The target is a Mut7-C RNAse domain-containing protein from Methanomicrobiales.

Target sequence: MPDRLSESRFICDRMFGALCRFLRLLGYDTLNANDLTPGNPKEDSILLIIAKKEDRILLTRDAELARRDPNRVFYLVSERLEDQIRTLIIAGYIKPNLRLTRCSLCNHLLAPASDEALSEFLRENPSIIFNSSPDEEKITWCRNCRKIYWEGSHTRKMREQIHQIYLLGEEGRTSA

Starting minibinder: SEREEKRRLFRKMRKTGDSKEIRKFLKERGDEELLAFFEALDSNSKEGAEILYFFQFGDEDEEEQ

Here is the predicted structure of the unmutated complex.
């Protein structure tokens, strides 16, 4: 089971757009159904084929679909992002770590920011001060979307909120 | 209070998908890190707004009414 420690990969159905972006921020390769099957009446069949072919977990609000293929399809009933993430943590599909390795908008892997990209960003945001130099590889960007990701007060707060979901999830599992 | 007004503006953004008011609020307070992160998340989408709200307030929204 060593490969089970590798990252889960997902497809989110069209009702889980925010979850899709959040999973990408946590570092998980996540596809959005809206990008794969826009308006296709056979969407569920297509999503299942892609999920099996690419070894992805299909996240859906359709309980019947989940019953048909429980090893591939995971049912998420809550409309609240916090509950969705908590459920995935409890089920063991994700860890509550903000890794910032993937673009939330397009799913591409982030790369170290080039000197040109960083210079442009600082020109547009002159008051931002990075905690470390670019040489320390804590400043990354999405080459496709050209958006900079970095560590700062915002990511510290984000990690705290994610950790709270984990603590509440663990409490719920033990108090049943 | 400043925290309550921030929360109110984030709730409004999450509901409408319009980040104009919260961006103005943050700019007036000099919170440039969060403003720049709004651009990375595309804060004028409901998806981006929901994520930003979660990171600021988490489960605290349950007591809103």
């Amino acid at each position: 089971m060593p490969d089970r420690l590798s990252e889960s990969r997902f497809i989110c159905d069209r009702m889980f757009g925010a979850l899709c972006r959040f999973l990408r921020l946590l570092g998980y390769d996540t596809l959005n159904a809206n990008d794969l099957t826009p308006g296709n009446p056979k969407e569920d069949s297509i999503l299942l084929i892609i999920a099996k072919k690419e070894d992805r977990i299909l996240l859906t609000r359709d309980a019947e679909l989940a019953r048909r293929d429980p090893n591939r399809v995971f049912y998420l009933v809550s409309e609240r992002l916090e509950d969705q993430i908590r459920t995935l943590i409890i089920a063991g599909y994700i860890k509550p770590n903000l890794r910032l390795t993937r673009c939330s908008l397009c799913n591409h892997l982030l790369a170290p920011a080039s000197d040109e990209a960083l210079s442009e960003f600082l020109r547009e945001n002159p008051s931002i001060i990075f905690n470390s130099s670019p040489d320390e590889e804590k400043i990354t960007w999405c080459r496709n979307c050209r958006k900079i990701y970095w560590e700062g007060s915002h990511t510290r707060k984000m990690r705290e909120q994610i950790h709270q979901i984990y603590l509440l999830g663990e409490e719920g599992r033990t108090s049943a | 209070s400043e925290r309550e007004e921030k929360r109110r503006l984030f709730r409004k953004m999450r509901k409408t998908g319009d980040s104009k008011e919260i961006r103005k609020f943050l700019k007036e307070r000099g919170d440039e890190e969060l403003l720049a992160f709004f651009e990375a998340l595309d804060s004028n989408s409901k998806e981006g707004a929901e994520i930003l709200y979660f990171f600021q307030f988490g489960d605290e929204d349950e007591e809103e009414q």

Every structure and every change in binding described here came from computation, not measurement.

The first round made the substitution A40R, which, if tested, would be expected to fall behind the starting design, our initial reference. The binder's Ala40, in helix 3, had only grazed the target. Arginine lay against the target's Lys147, Tyr149 and Trp150 and hydrogen-bonded to the backbone of Ile148. The added contacts did not help, perhaps because a long, positive side chain was awkward beside that lysine.

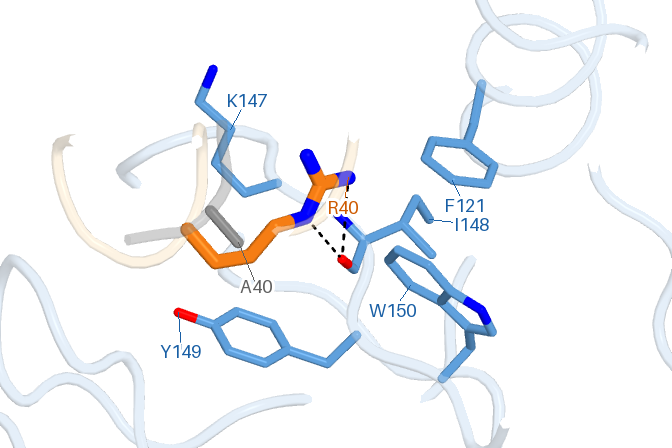
A40R beside target Lys147, Tyr149 and Trp150, with the old side chain gray, the new one orange and target residues blue. In every panel, a dashed line is a polar contact in that particular model; the text follows the consensus of the predictions, so the two can differ.

Once D42S+F55T+G58P was introduced, the modelled interaction was undermined. The binder's Phe55, in helix 4, had nestled among the target's Phe22, Leu25, Met158 and Ile162, whereas threonine reached only Met158. The two loop substitutions changed little in their own contacts. An underfilled hydrophobic patch was a plausible cause, though not one this round could isolate.

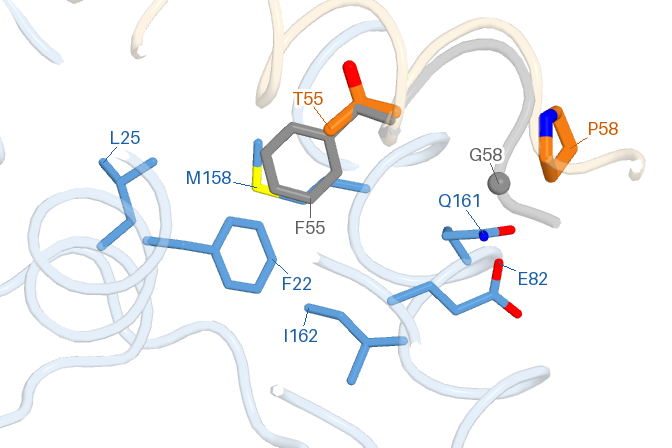
F55T and G58P, with target Phe22, Leu25, Met158 and Gln161.

In the E47V variant, the predicted hold on the target was weaker. Valine rested on the same target residues as the binder's Glu47 in helix 4: Gly17, Ala18 and Arg21. However, the binder's Ser45 lost its hydrogen bond to Arg21. A negative charge may have been useful near that arginine, even without a salt bridge.

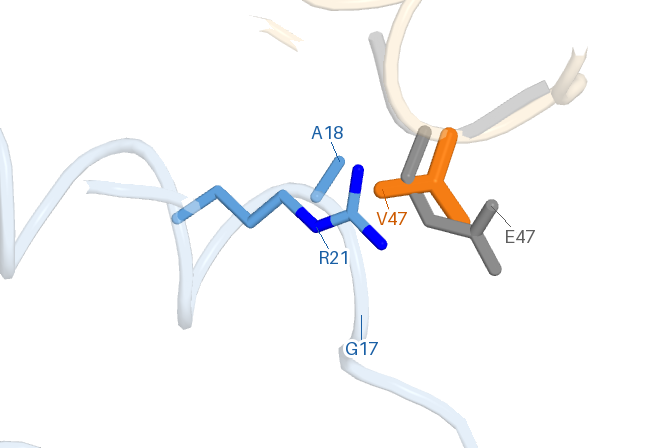
E47V, with target Gly17, Ala18 and Arg21.

Against the target, F54L performed about on par with the reference in the predictions. At this helix 4 position, leucine kept the phenylalanine's contacts with the target's Phe22, Glu82 and Ile165, and traded Gln161 for Leu81. A sizeable hydrophobic side chain apparently sufficed without a ring. The starting design remained the reference.

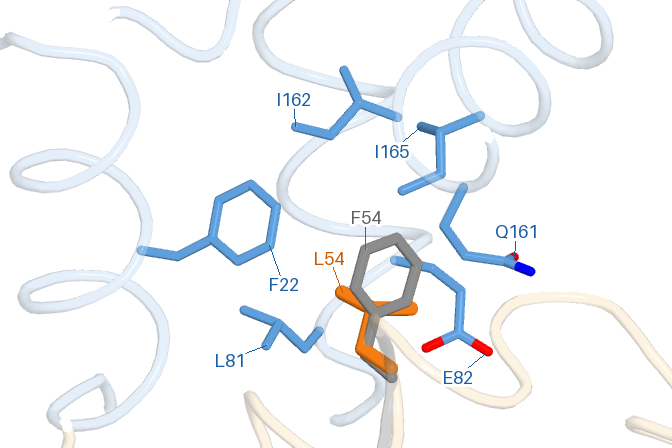
F54L, with target Phe22, Leu81, Glu82, Gln161 and Ile165.

Predicted binding after E32Q+E39D+D59G was stronger, and this variant became the reference. The binder's Asp59, in the loop after helix 4, had formed a salt bridge with the target's Arg86 but also sat against the like-charged Glu82. Glycine gave up both and made a backbone hydrogen bond to the target's Gln161. In helix 3, the binder's Gln32 still touched the target's Ser127 without the former hydrogen bond, and position 39 stayed peripheral. Relief of charge repulsion may have helped, but the credit belonged to the three substitutions together.

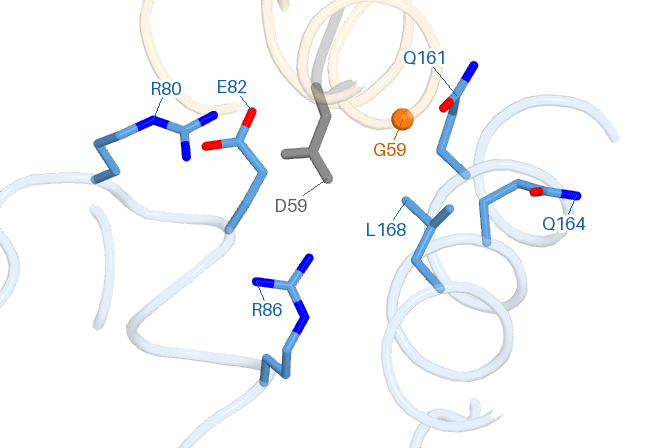
D59G, with target Glu82, Arg86 and Gln161.

If tested, I51M+F55H+G59V would be expected to trail the reference by a wide margin. The binder's Met51, in helix 4, kept isoleucine's contacts with the target's Arg21 and Phe22. Histidine at 55 abandoned the target's Phe22, Leu25 and Ile162, lying instead against His154, Lys157 and Met158. Valine at 59 met the target's Glu82 and Leu168 but lost the backbone bond to Gln161. Vacating the hydrophobic patch again seemed a likely contributor.

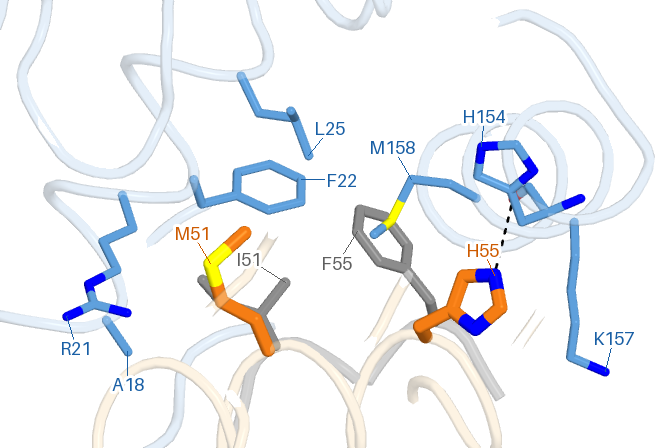
F55H and I51M, with target Arg21, Phe22, Leu25, His154 and Met158.

With Q56Y in place, the computed interaction was weakened. The binder's Gln56, in helix 4, had been only loosely near the target's Lys157 and Gln161, and tyrosine settled against Lys157. Contacts were gained elsewhere too, so they offered no explanation for the decline.

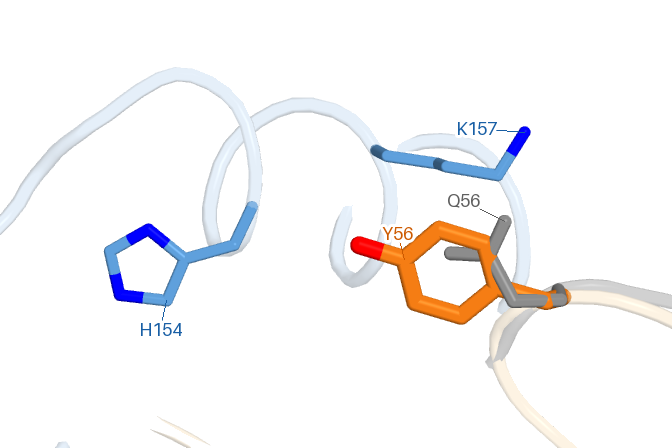
Q56Y, with target His154 and Lys157.

The E33M variant had a much weaker predicted hold on the target. From helix 3, the binder's Glu33 had hydrogen-bonded to the target's Trp150 and to both the side chain and backbone of Ser153. Methionine lay against the target's Ile128 and Trp150 but made none of these bonds. The site seemed to need a good hydrogen-bond acceptor, such as a carboxylate.

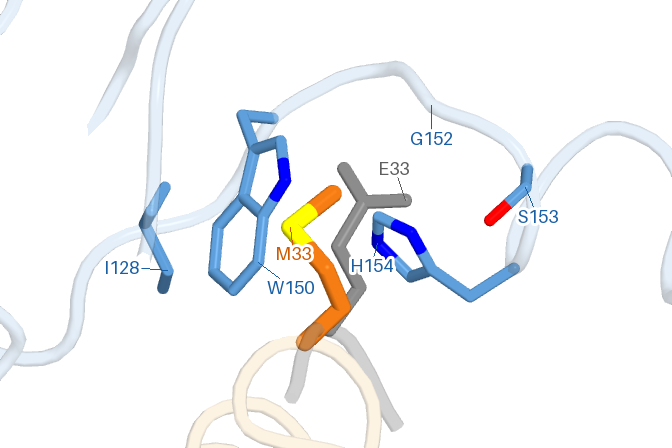
E33M, with target Ile128, Trp150 and Ser153.

In the next round, E33L was computed to perform far worse than the reference. Leucine also touched the target's Ile128 and Trp150 and forfeited the glutamate's hydrogen bonds. Two differently shaped nonpolar side chains had given the same result, which pointed to the missing polar group as the cause.

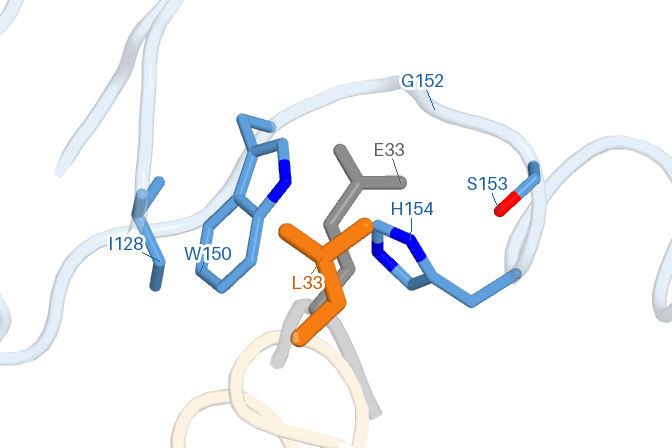
E33L, with target Ile128, Trp150 and Ser153.

Binding after A40V was predicted to be stronger, and the valine was carried into a new reference. By this stage the binder's Ala40 rested on the target's Tyr149, and valine kept that same partner. Its two extra methyl groups presumably covered the aromatic ring more snugly, without arginine's length or charge.

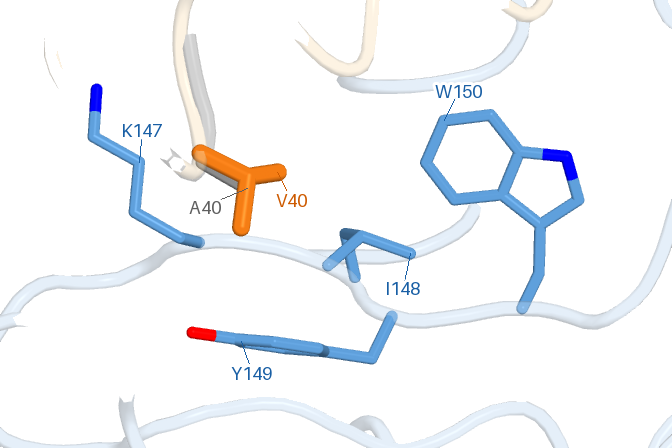
A40V, with target Lys147, Ile148, Tyr149 and Trp150.

D42S on its own would be expected to finish behind the reference if tested. The binder's Asp42, in the loop between helices 3 and 4, had skimmed the target's Arg21 and Leu105, while serine made no lasting contact. So little contact hardly explained the loss, although the aspartate may have attracted Arg21 from a distance or steadied the loop.

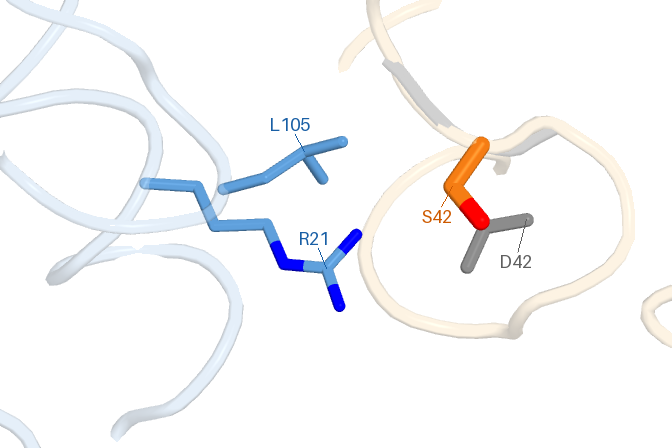
D42S, with target Arg21 and Leu105.

Once A36V+D42S+E47D was made, the predicted interaction was badly undermined. In helix 3, the binder's Val36 kept alanine's contacts with the target's Phe121 and Trp150 and added Asn125. The binder's Ser42 touched the target's Leu105, and its Asp47 gained a hydrogen bond to the backbone of the target's Ala18. D42S had already been costly alone, and valine may have crowded a spot sized for alanine, but the contacts did not account for so large a drop.

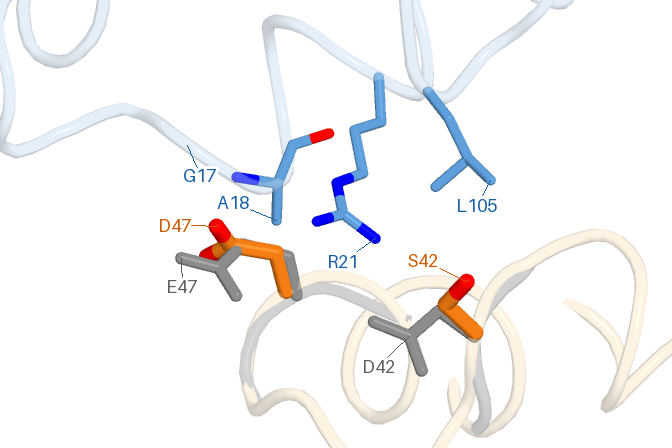
E47D and D42S, with target Gly17, Ala18, Arg21 and Leu105.

In the G58P variant, the binder's modelled hold was weaker. The binder's Gly58, just past helix 4, had hovered near the target's Glu82 and Gln161. Proline pressed against Gln161, while the binder's Phe54 lost touch with that residue. The rigid ring may have denied this loop a shape that glycine allowed.

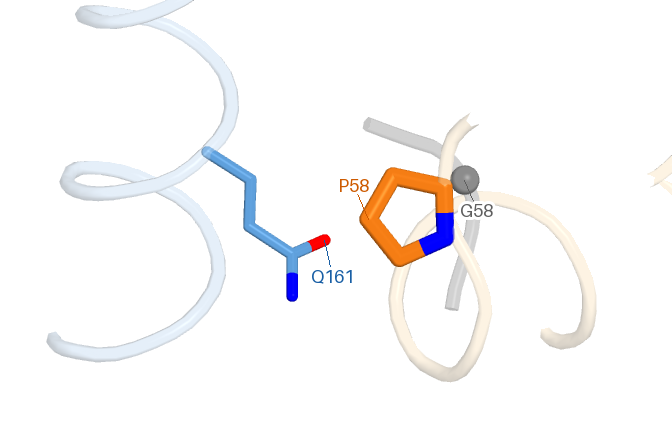
G58P, with target Gln161.

Q56Y then returned, now alongside Val40, and was predicted to perform about as well as the reference, which stayed unchanged. Tyrosine again leaned on the target's Lys157, which glutamine had scarcely reached. The outcome differed from the earlier one for no evident reason, but in neither setting did the ring bring a benefit.

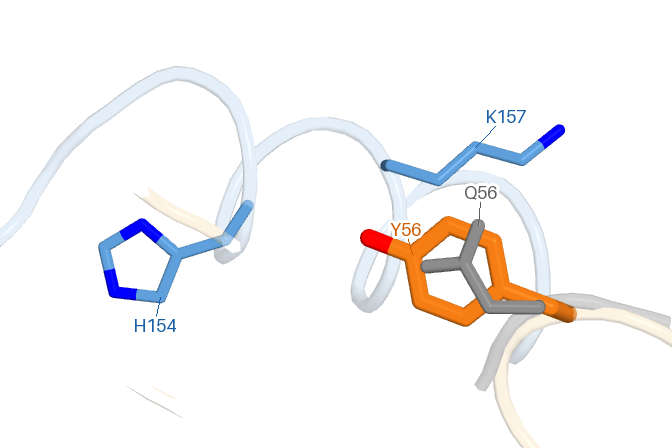
Q56Y, with target His154 and Lys157.

Computed binding after L26A+S43D+F55T was far weaker. Binder position 26, in helix 2, stayed clear of the target, though shrinking it could have affected the fold. The binder's new Asp43, in a loop, formed a salt bridge with the target's Arg21, while its Thr55 again retained only Met158 of the hydrophobic patch. The binder's Glu33 also lost its hydrogen bond to the target's Trp150. Whichever substitution did the damage, the salt bridge did not offset it.

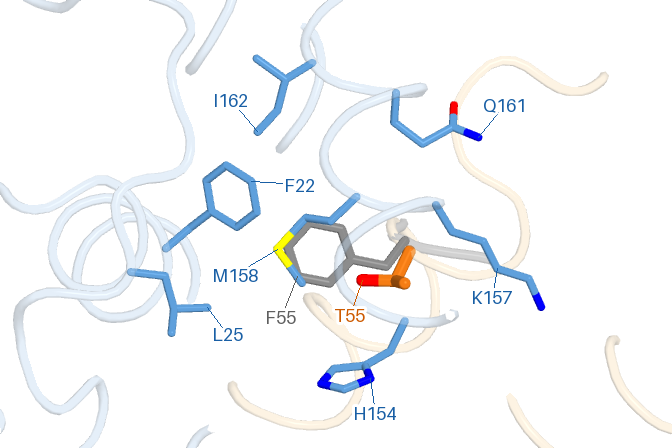
F55T, with target Phe22, Leu25, Met158 and Ile162.

If V40S+G48A+Q56L were tested, it should come out behind the reference, according to the prediction. Serine at 40 exchanged valine's contact with the target's Tyr149 for a hydrogen bond to the backbone of Ile148. In helix 4, the binder's Ala48 remained marginal to the target's Arg21, and its Leu56 made a backbone hydrogen bond to the target's Gln161. Losing nonpolar cover on Tyr149 would fit the earlier gain from valine, although the other substitutions could have contributed.

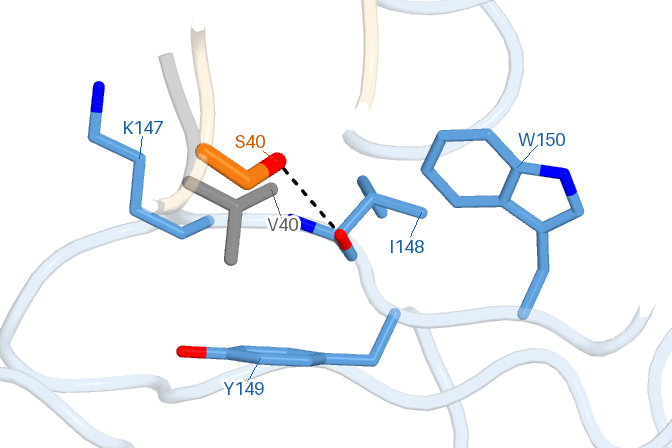
V40S, with target Ile148 and Tyr149.

With V40I+E50D+G58S introduced, the modelled interaction was severely weakened. The binder's Ile40 still lay on the target's Tyr149, but its Phe37 lost contact with the target's Trp150. In helix 4, the binder's Glu50 had rested on the target's Ala18 and Leu81, whereas the shorter aspartate only brushed Ala18. Serine at 58 gained a hydrogen bond to the target's Gln161. Excess bulk at 40, lost reach at 50 and the removal of glycine at 58 were all possible causes.

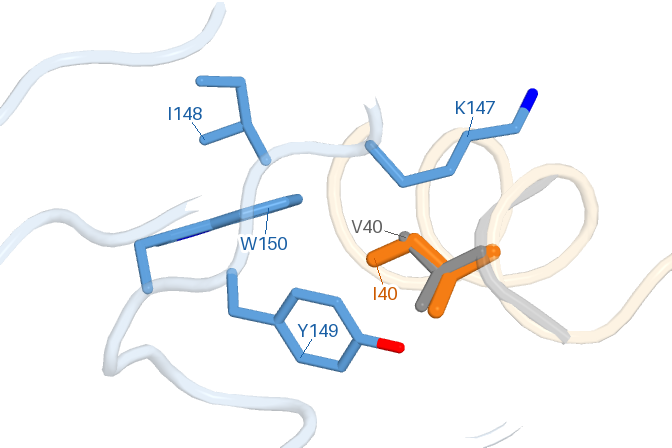
V40I, with target Ile148, Tyr149 and Trp150.

In the E47D variant, the predicted hold on the target was essentially unchanged, and the reference was kept. Aspartate preserved glutamate's contacts with the target's Gly17, Ala18 and Arg21 and added a hydrogen bond to the Ala18 backbone. Set beside the valine result, this suggested that charge mattered more than length here. It also made E47D an unlikely sole cause of the large drop with A36V+D42S+E47D.

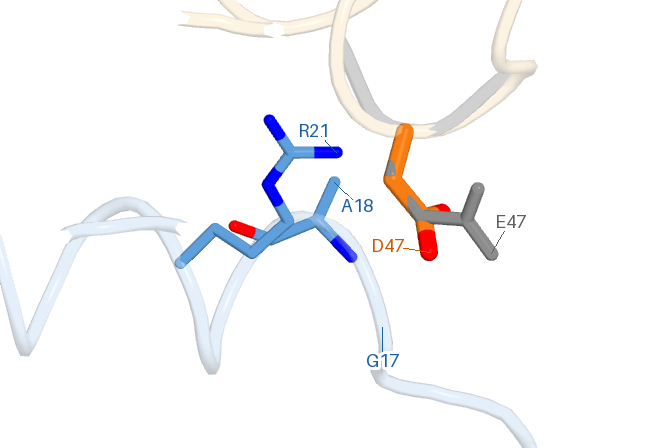
E47D, with target Gly17, Ala18 and Arg21.

The best design overall was therefore E32Q+E39D+A40V+D59G. It was predicted to bind far better than the starting design, with a confidently modelled interface.

Final sequence: SEREEKRRLFRKMRKTGDSKEIRKFLKERGDQELLAFFDVLDSNSKEGAEILYFFQFGGEDEEEQ

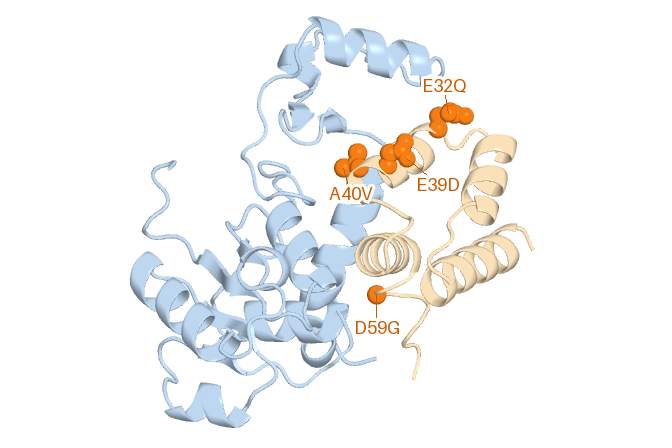
The final complex, with the target pale blue, the binder pale orange and the side chains that differ from the start as orange spheres.

What the predictions favored against this target was an interface carried by binder helices 3 and 4. On helix 3, the clearest preference was for Glu33, hydrogen-bonded to the target's Trp150 and Ser153, where nonpolar replacements were very costly. Position 40 favored a compact hydrophobic residue, valine, against the target's Tyr149. The binder's Ala36, Phe37 and Leu41 supplied further nonpolar contact, though none was varied alone.

On helix 4, the predictions favored keeping Phe55 among the target's Phe22, Leu25, Met158 and Ile162, with the caveat that it was only ever replaced in combination. The binder's Ile51 and either phenylalanine or leucine at 54 also covered the target's Phe22. Near the target's Arg21, they favored either acidic residue at 47 and aspartate over serine at 42. In the loop after helix 4, glycine was preferred to proline at 58, and the improved designs had no acid at 59 beside the target's Glu82.

They argued against arginine at 40, valine at 47 and probably small or polar residues at 55, and they gave no reason to put tyrosine at 56. Extra contacts often came without any predicted gain, so matching each side chain's size and chemistry to its site appeared to matter more than touching more of the target.